# Interface mutations in a nanobody designed against an I42 family protease inhibitor

The starting design was a 116-residue nanobody, modelled against the strands and an adjoining loop of a protease inhibitor I42 family protein from an unclassified Roseateles. Every structure and binding outcome described here was predicted computationally rather than measured.

Target sequence: MRLKFEAGKPFELKLGSAPSTGYLWEPLTPPAGLRVSELAMEQVAAPSPGDGGQQVFQVLADKPGHYVLAFQYKRRWEREPIETRVIELDLY

Starting nanobody: QVQLVESGGGLVRTGGSLRLSCAASGSDVRILLAKWYRQAPGLQREWIATIIVGRSPIYASSVEGRFTGSRENEETVYLYLNNLEPEDTAVYYCEVYLSGRLGSYWGQGTQVTVSS

Here is the predicted structure of the unmutated complex.
């Protein structure tokens, strides 16, 4: 998945999860200059009716560039994820 | 520091096969995305395959059905070249994006020569 966003402005990535199963998305360490943090639902800037059962991550890059970000879908007590999702970001 | 090395090239006859390797070395390297390119003498570099963790590989039409990419482990990807033809003669390069690292890394290339 390859997405375009403006650098210097935070944006949101929404990932579907089933929290009752114990599986959650966790970001892998982002590259330098890219900050990623998970938002609580009341912090979501662009909420939508289908946001239940999703994790929302706020992302900010200070500089334009091409960044690659990854998330792992796993239970915290398990070593191996059941899914890895890679997102290419073109920030202008 | 991270180093990326392509290997597995060589001289083969038409119809032959090769396995190219792209290996990243360094502290805590993990390949998230790898792209294979090739460049024949006097031509522009051509994208041929993309290997993305968690998704099926994507191929250029010129190699689809003959070339197969795979991720061996977190540090190494392969490109299997089958049914090689003389027009596949080129230097093959990989470009990788690593978890936690900014930008991409390129290897020095590995030569593939296909004789008739």
């Amino acid at each position: 998945m390859r997405l375009k966003f403006e650098a210097g402005k935070p944006f949101e990535l929404k990932l579907g999860s089933a929290p009752s199963t114990g599986y959650l998305w966790e970001p892998l360490t982002p590259p330098a200059g890219l900050r990623v943090s998970e938002l609580a639902m009341e912090q979501v800037a662009a909420p939508s009716p289908g946001d239940g059962g999703q994790q929302v991550f706020q992302v900010l890059a200070d500089k334009p560039g091409h960044y690659v970000l990854a998330f792992q879908y796993k239970r915290r007590w398990e070593r191996e994820p059941i899914e890895t999702r890679v997102i290419e970001l073109d920030l202008y | 520091q991270v180093q990326l090395v392509e290997s597995g090239g060589g001289l083969v006859r038409t119809g032959g096969s090769l396995r190219l390797s792209c290996a990243a070395s360094g502290s805590d390297v993990r390949i998230l995305l790898a792209k294979w390119y090739r460049q024949a003498p006097g031509l522009q570099r051509e994208w041929i395959a993309t290997i993305i963790v968690g998704r099926s590989p994507i191929y250029a039409s010129s190699v689809e059905g003959r070339f197969t990419g795979s991720r061996e482990n977190e540090e190494t990807v392969y490109l299997y070249l089958n049914n090689l033809e003389p027009e596949d003669t080129a230097v093959y390069y990989c470009e990788v994006y690593l978890s936690g690292r900014l930008g991409s890394y390129w290897g020095q290339g590995t030569q593939v020569t296909v004789s008739s």

Residues are numbered sequentially along each chain, not by an antibody scheme. In CDR1, Arg30 lay against target Leu28, Leu32 covered target Val68, Ala70 and Val86, and Leu33 met target Glu88. Binder Lys35 formed a salt bridge with that glutamate, close to the like charge of target Arg2. In CDR2, Ile52 and Val53 rested on target Val86 and Thr84, respectively. In CDR3, Tyr97 contacted target His66 and Val68, Gly100 shared a backbone hydrogen bond with target Thr29, and Leu102 touched target Pro31 and Tyr67.

Each round mutated the template, meaning the best nanobody so far, which was replaced only when a variant scored above it.

## Contacts across the three CDRs

Round 1 combined Val53Trp, Ser99Leu and Leu102Gln. Val53 had touched target Thr84, Ser99 had grazed target Leu28 and Thr29, and Leu102 had met target Pro31 and Tyr67. The variant scored above the start and became the template. Trp53 spanned target Leu28, Thr84 and Val86, with a backbone hydrogen bond to Thr84, while Leu99 settled against target Leu28 and Thr29. Gln102 kept the leucine's partners and hydrogen-bonded to the backbone of target His66. Together these gains probably outweighed the lost Arg30 contact and Gly100 hydrogen bond.

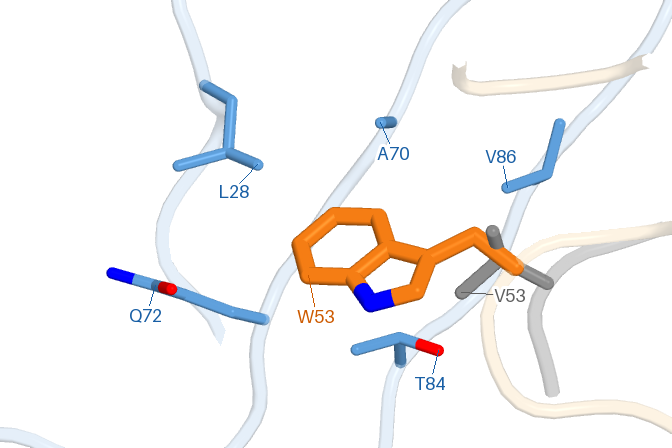
Val53Trp, with the old side chain gray, the new one orange, and target residues including Leu28, Thr84 and Val86 blue. Only one of the repeated predictions is pictured each time, with dashes for its possible hydrogen bonds; the description keeps to bonds found in a majority of the models.

Round 2 introduced Leu33Glu, Gly100Ser and Arg101Tyr. Leu33 had rested on target Glu88, while the other two skimmed the target loop around Pro31. Predicted affinity was far lower, and no reliable pose emerged. Repulsion between the new glutamate and target Glu88 may have contributed.

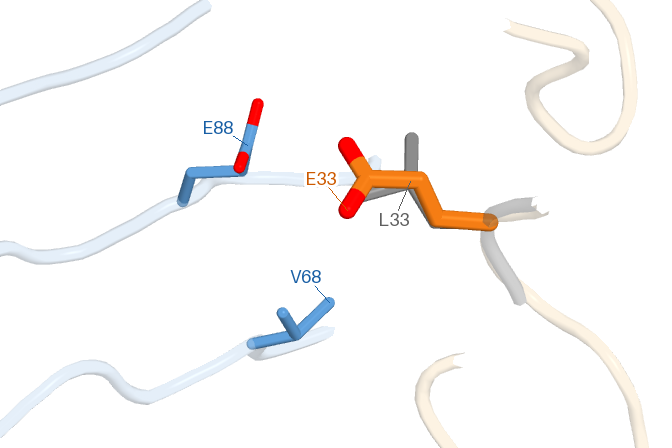
Leu33Glu overlaid on the template pose, beside target Val68 and Glu88.

In round 3, Lys35Val, Leu99Phe and Gly100Phe altered the salt bridge to target Glu88, the packing against target Leu28 and Thr29, and a glancing loop contact. The set was predicted to be strongly deleterious. The binder could not be placed with confidence, perhaps because it had lost a charge pair or crowded the loop.

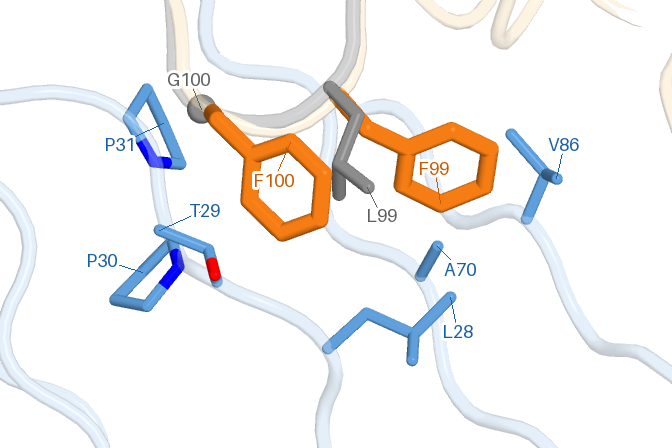
Leu99Phe and Gly100Phe overlaid on the template pose, near target Leu28 through Pro31.

Round 4 paired Arg55His with Tyr97Met. Arg55 had formed a salt bridge with target Glu83, near Arg85, and Tyr97 had covered target His66 and Val68. The pair scored far below the template and gave no dependable pose. Losing the tyrosine's broad ring was one possible cause.

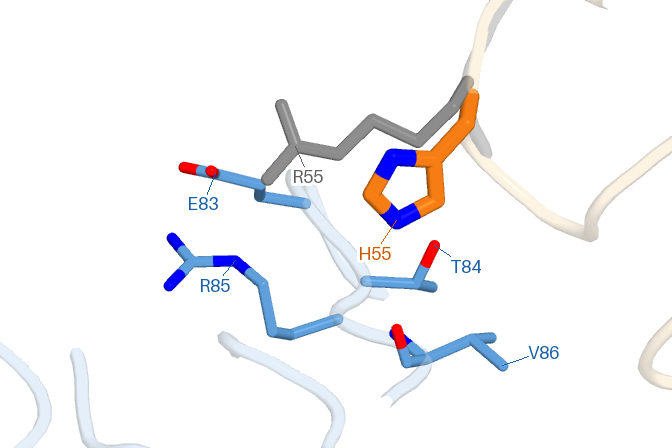
Arg55His overlaid on the template pose, near target Glu83 and Arg85.

Leu32Thr and Gly54Glu followed in round 5, where Leu32 had contacted target Val68 and Ala70, and Gly54 had brushed target Thr84. The variant was far inferior by the score, and its placement was uncertain. A small polar threonine plausibly suited that nonpolar patch poorly.

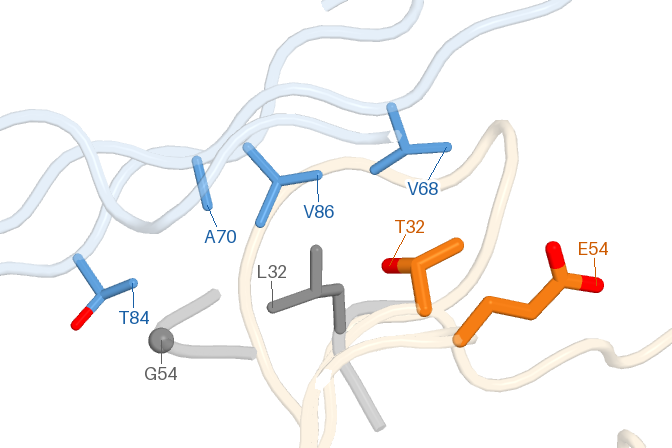
Leu32Thr and Gly54Glu with target Val68, Ala70, Thr84 and Val86.

## The periphery

Round 6 tested Ile58Glu and Ser104Gly at positions without persistent target contact. The pair was predicted to be beneficial and was carried forward. Neither new residue engaged the target, and Trp53 lost its hydrogen bond to target Thr84, so the contacts did not explain the gain.

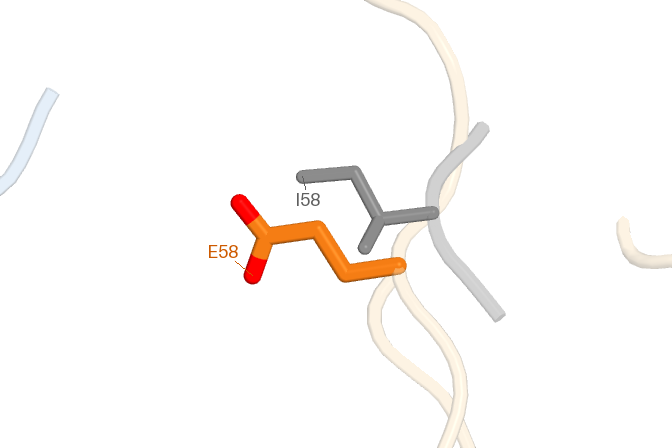
Ile58Glu, with no target residue near enough to be drawn.

## The strand surface and its neighbouring loop

Round 7 made Leu32Phe and Leu99Lys. Leu32 had covered target Val68, Ala70 and Val86, and Leu99 had adjoined target Leu28 and Thr29. Predicted affinity was much lower, with no trustworthy pose. Added bulk over the strands or a charge beside target Leu28 could have been responsible.

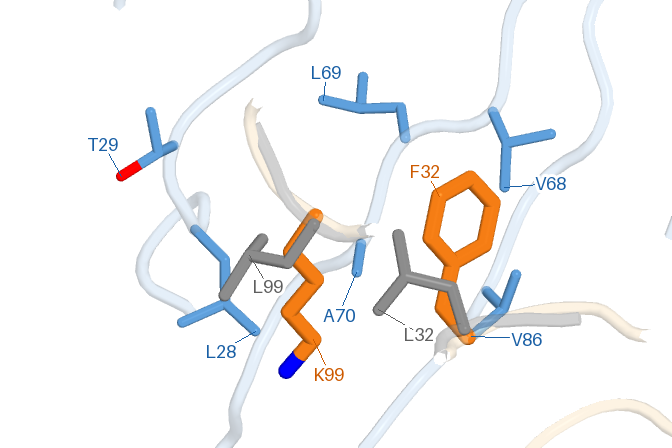
Leu32Phe and Leu99Lys overlaid on the template pose, near target Leu28, Val68 and Val86.

Round 8 replaced the same leucines, with the same partners, through Leu32Tyr and Leu99Pro. This variant scored far below the template. Tyr32 additionally reached target Leu28, Pro99 retained only that residue, and the pose shifted, parting Leu33 from target Glu88 and moving Trp53 from target Thr84 to Glu80. The larger ring or the rigid proline may have displaced the binder.

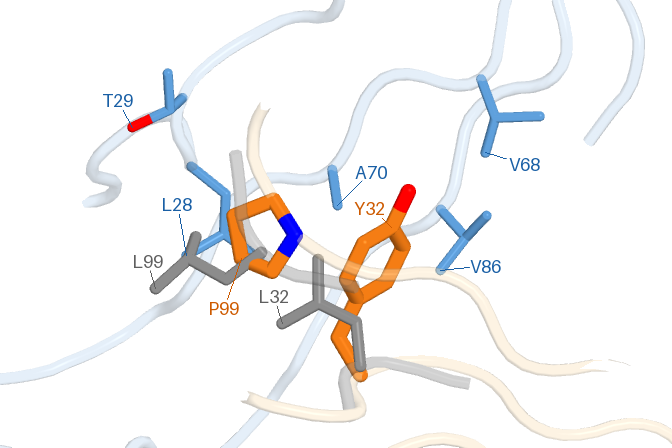
Leu32Tyr and Leu99Pro near target Leu28, Val68 and Val86, with the template overlaid on the new pose.

Round 9 combined Leu32Lys, over target Val68, Ala70 and Val86, with Tyr97His, against target His66 and Val68. The combination was predicted to be highly deleterious and left the pose unresolved. Burying lysine among nonpolar side chains was probably costly.

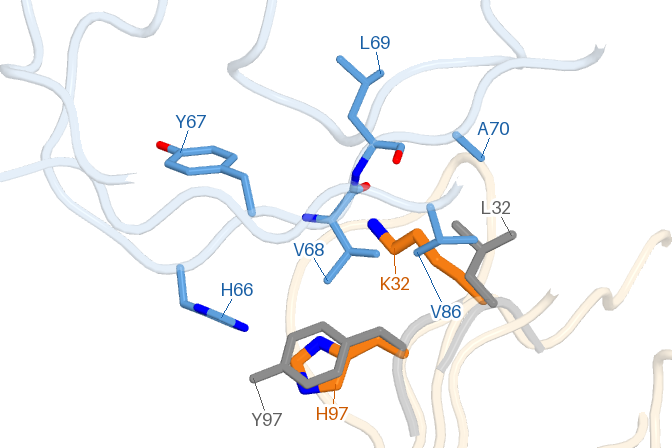
Leu32Lys and Tyr97His overlaid on the template pose, near target His66, Val68 and Ala70.

In round 10, Leu32Val and Tyr97Phe changed those same contacts, alongside Arg30Leu at a position now free of the target. The variant was inferior by the score. Phe97 preserved the tyrosine's packing, but Val32 reached only target Val68, and Gln102 lost target Pro31 and its bond to target His66. Valine seemed too short to span the patch.

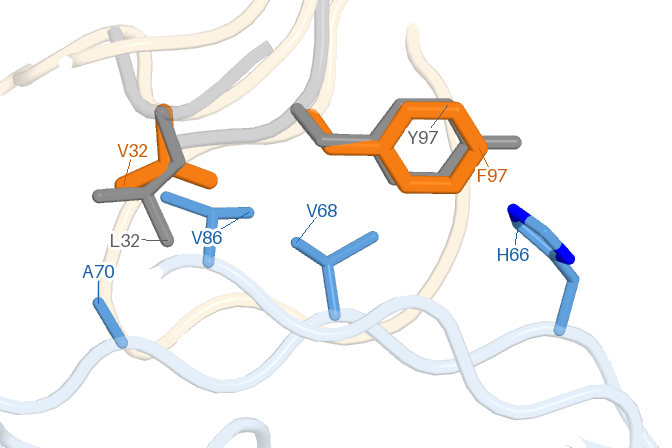
Leu32Val and Tyr97Phe with target His66, Val68, Ala70 and Val86.

Round 11 introduced Trp53Asp, Tyr97Leu and Gln102Ile, whose predecessors had touched target Thr84, His66 and Val68, and Pro31, Tyr67 and the His66 backbone, respectively. Predicted affinity was lower. Asp53 scarcely reached the target, and Ile102 kept only target Tyr67. New contacts from Leu97 to target Glu88 and from the Gly103 backbone to target His66 apparently did not compensate.

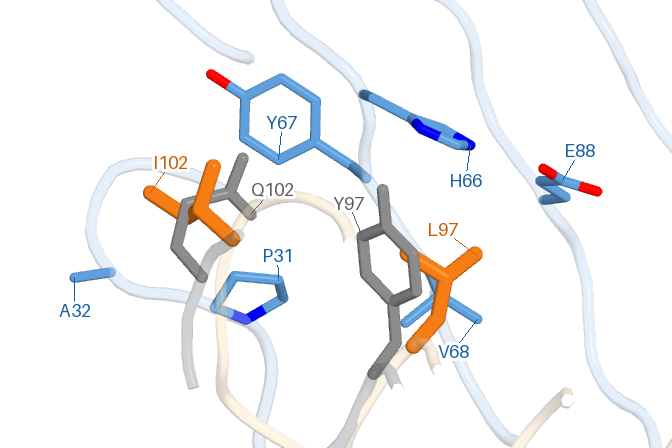
Gln102Ile and Tyr97Leu with target Pro31, His66, Tyr67 and Glu88.

Round 12 applied Leu32Phe over target Val68, Ala70 and Val86, and Leu99Thr beside target Leu28 and Thr29. The result was far inferior by the score. Thr99 held both partners, but Phe32 exchanged target Val86 for Leu28, while Leu33 left target Glu88 and Trp53 left target Thr84. The resemblance to round 8 suggested that an aromatic residue at position 32 disturbed its neighbours.

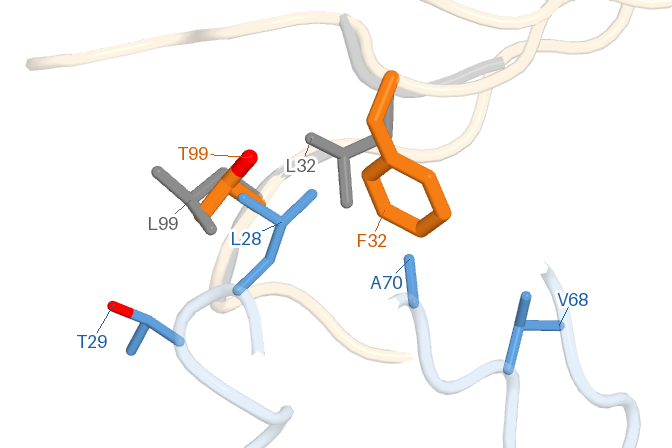
Leu32Phe and Leu99Thr near target Leu28, Thr29 and Val68, with the template overlaid on the new pose.

Round 13 comprised Leu33Ile, Tyr97Trp and Gln102Glu. Leu33 had met target Glu88, Tyr97 target His66 and Val68, and Gln102 target Pro31, Tyr67 and the His66 backbone. The variant scored far below the template. Ile33 added target Val68 and Val86, and Trp97 kept its partners, but Glu102 nearly disengaged and Leu99 lost target Thr29. Glutamate's inability to donate a hydrogen bond as glutamine does may have mattered.

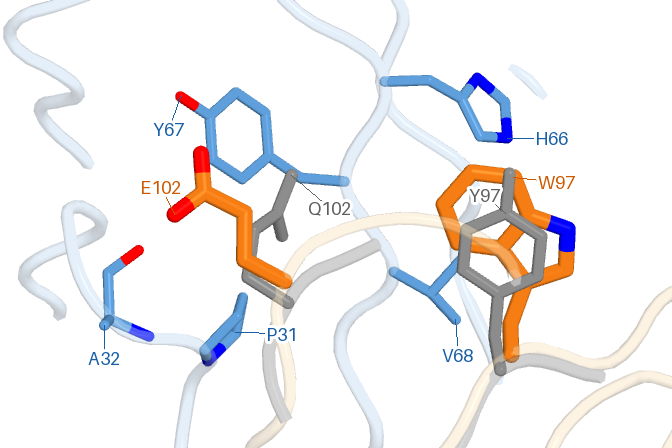
Gln102Glu and Tyr97Trp with target Pro31, His66, Tyr67 and Val68.

## The flanks around target Glu88 and His66

Round 14 paired Ile52Tyr with Arg55Ser. Ile52 had rested on target Val86, while Arg55 by then only grazed target Met1. Predicted affinity was higher, and both mutations entered the template. Tyr52 retained target Val86 and hydrogen-bonded to target Glu88, whereas Ser55 made no lasting contact. A ring offering both packing and a hydroxyl probably helped, although its effect was not isolated.

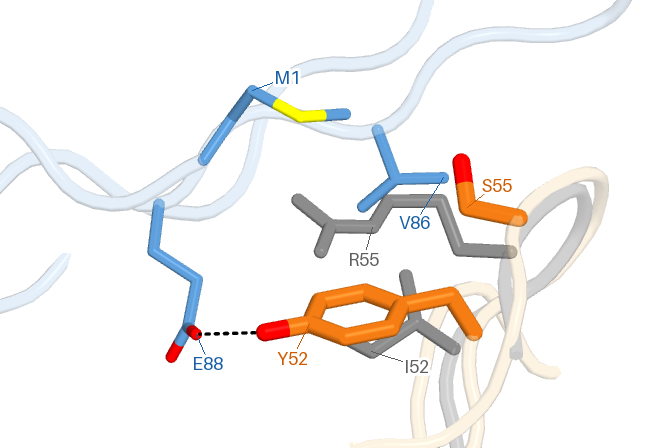
Ile52Tyr and Arg55Ser with target Met1, Val86 and Glu88.

Round 15 tested Arg101Tyr and Gln102Asp. Arg101 had brushed target Pro31, and Gln102 had engaged target Pro31, Tyr67 and His66. The pair was predicted to be deleterious. Tyr101 remained marginal, while Asp102 turned to target Ala32, packing there and bonding to its backbone, evidently a poorer arrangement than the longer amide's.

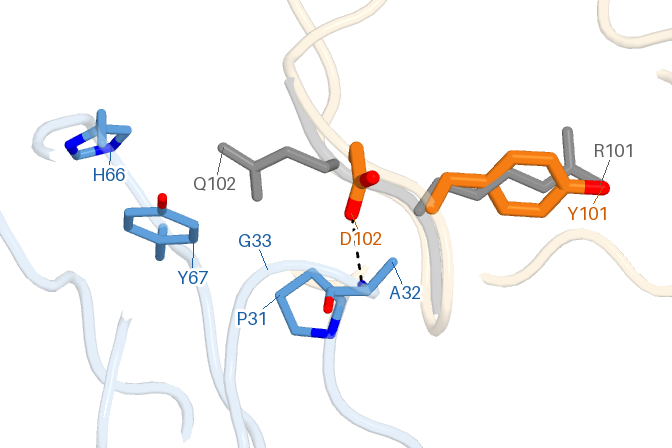
Gln102Asp and Arg101Tyr with target Pro31, Ala32, His66 and Tyr67.

Round 16 brought Leu33Glu, Lys35Leu and Ser55Tyr. Leu33 had touched target Val68 and Glu88, Lys35 had paired with that glutamate, and Ser55 had been free. Predicted affinity was far lower, and no convincing pose was found. Adding an acid while removing a base likely made CDR1 repel target Glu88.

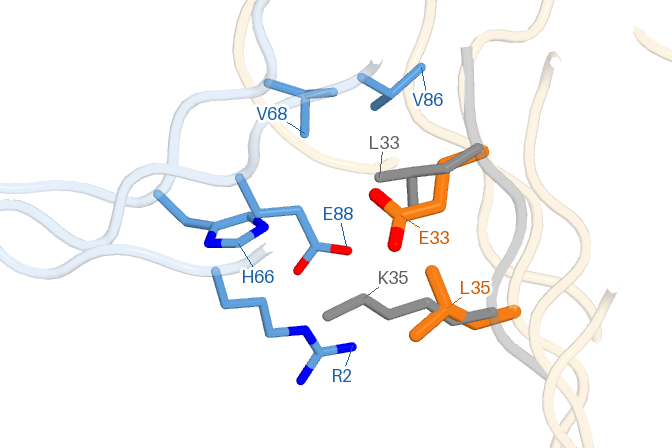
Leu33Glu and Lys35Leu overlaid on the template pose, near target Arg2, Val68 and Glu88.

In round 17, Leu32Gly and Tyr52Asn replaced the leucine over target Val68, Ala70 and Val86 and the tyrosine at target Val86 and Glu88. The variant was greatly inferior by the score. Asn52 touched target Val86 and bonded to its backbone, but Gly32 made almost no contact, and Trp53 and Leu99 both left target Leu28. Uncovering the nonpolar patch was a likely cause.

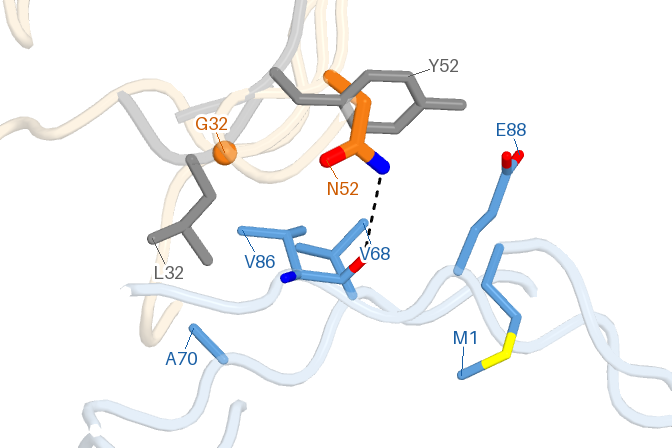
Tyr52Asn and Leu32Gly with target Val68, Ala70, Val86 and Glu88.

Round 18 joined Ser55Asn, at an unengaged position, with Tyr97Glu, against target His66 and Val68. It scored below the template. Asn55 gained packing and a hydrogen bond at target Val86, but Glu97 kept only target Val68, and Leu32 lost target Ala70. Exchanging an aromatic surface for a charge presumably outweighed the gain.

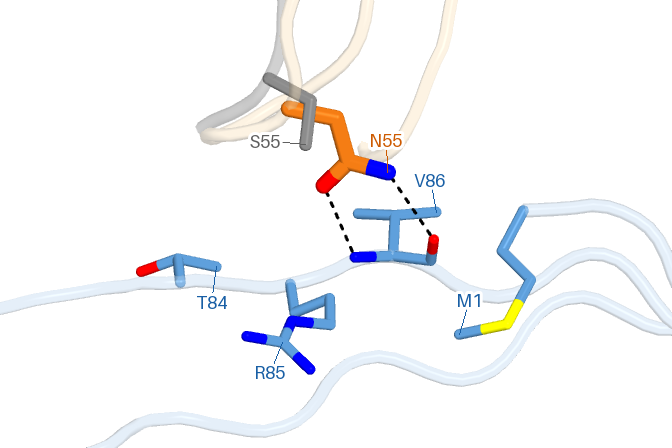
Ser55Asn with target Met1, Thr84, Arg85 and Val86.

## The interface as a whole

The best design came from round 14 and carried Ile52Tyr, Val53Trp, Arg55Ser, Ile58Glu, Ser99Leu, Leu102Gln and Ser104Gly. It scored far above the start, with a confidently predicted interface.

Final nanobody: QVQLVESGGGLVRTGGSLRLSCAASGSDVRILLAKWYRQAPGLQREWIATIYWGSSPEYASSVEGRFTGSRENEETVYLYLNNLEPEDTAVYYCEVYLLGRQGGYWGQGTQVTVSS

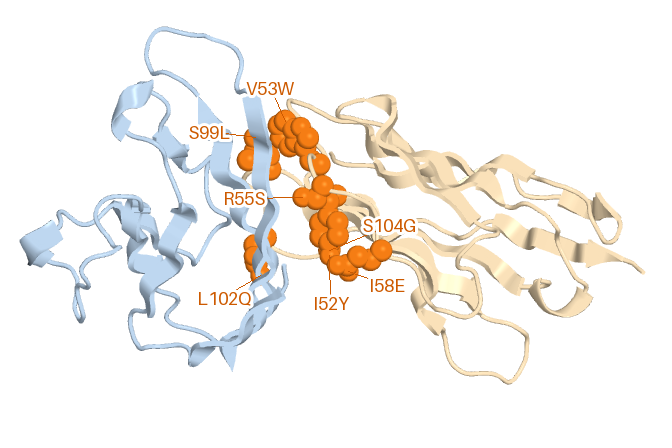
The final complex, with the target pale blue, the binder pale orange, and side chains differing from the start as orange spheres.

Because mutations always came in groups, preferences at single positions remained inferences. The predictions favored a nonpolar centre, with binder Leu32 over target Val68, Ala70 and Val86, Trp53 on target Leu28 and Thr84, Leu99 on target Leu28 and Thr29, and Tyr97 on target His66 and Val68. At one flank, they favored surrounding target Glu88 with nonpolar Leu33, positive Lys35 and hydrogen-bonding Tyr52. At the other, they favored the long neutral amide of Gln102, which reached the backbone of target His66. They disfavored variants with smaller, aromatic or polar residues at binder position 32, acids at 33, 53 or 102, or replacements for Lys35, Tyr97 or Leu99.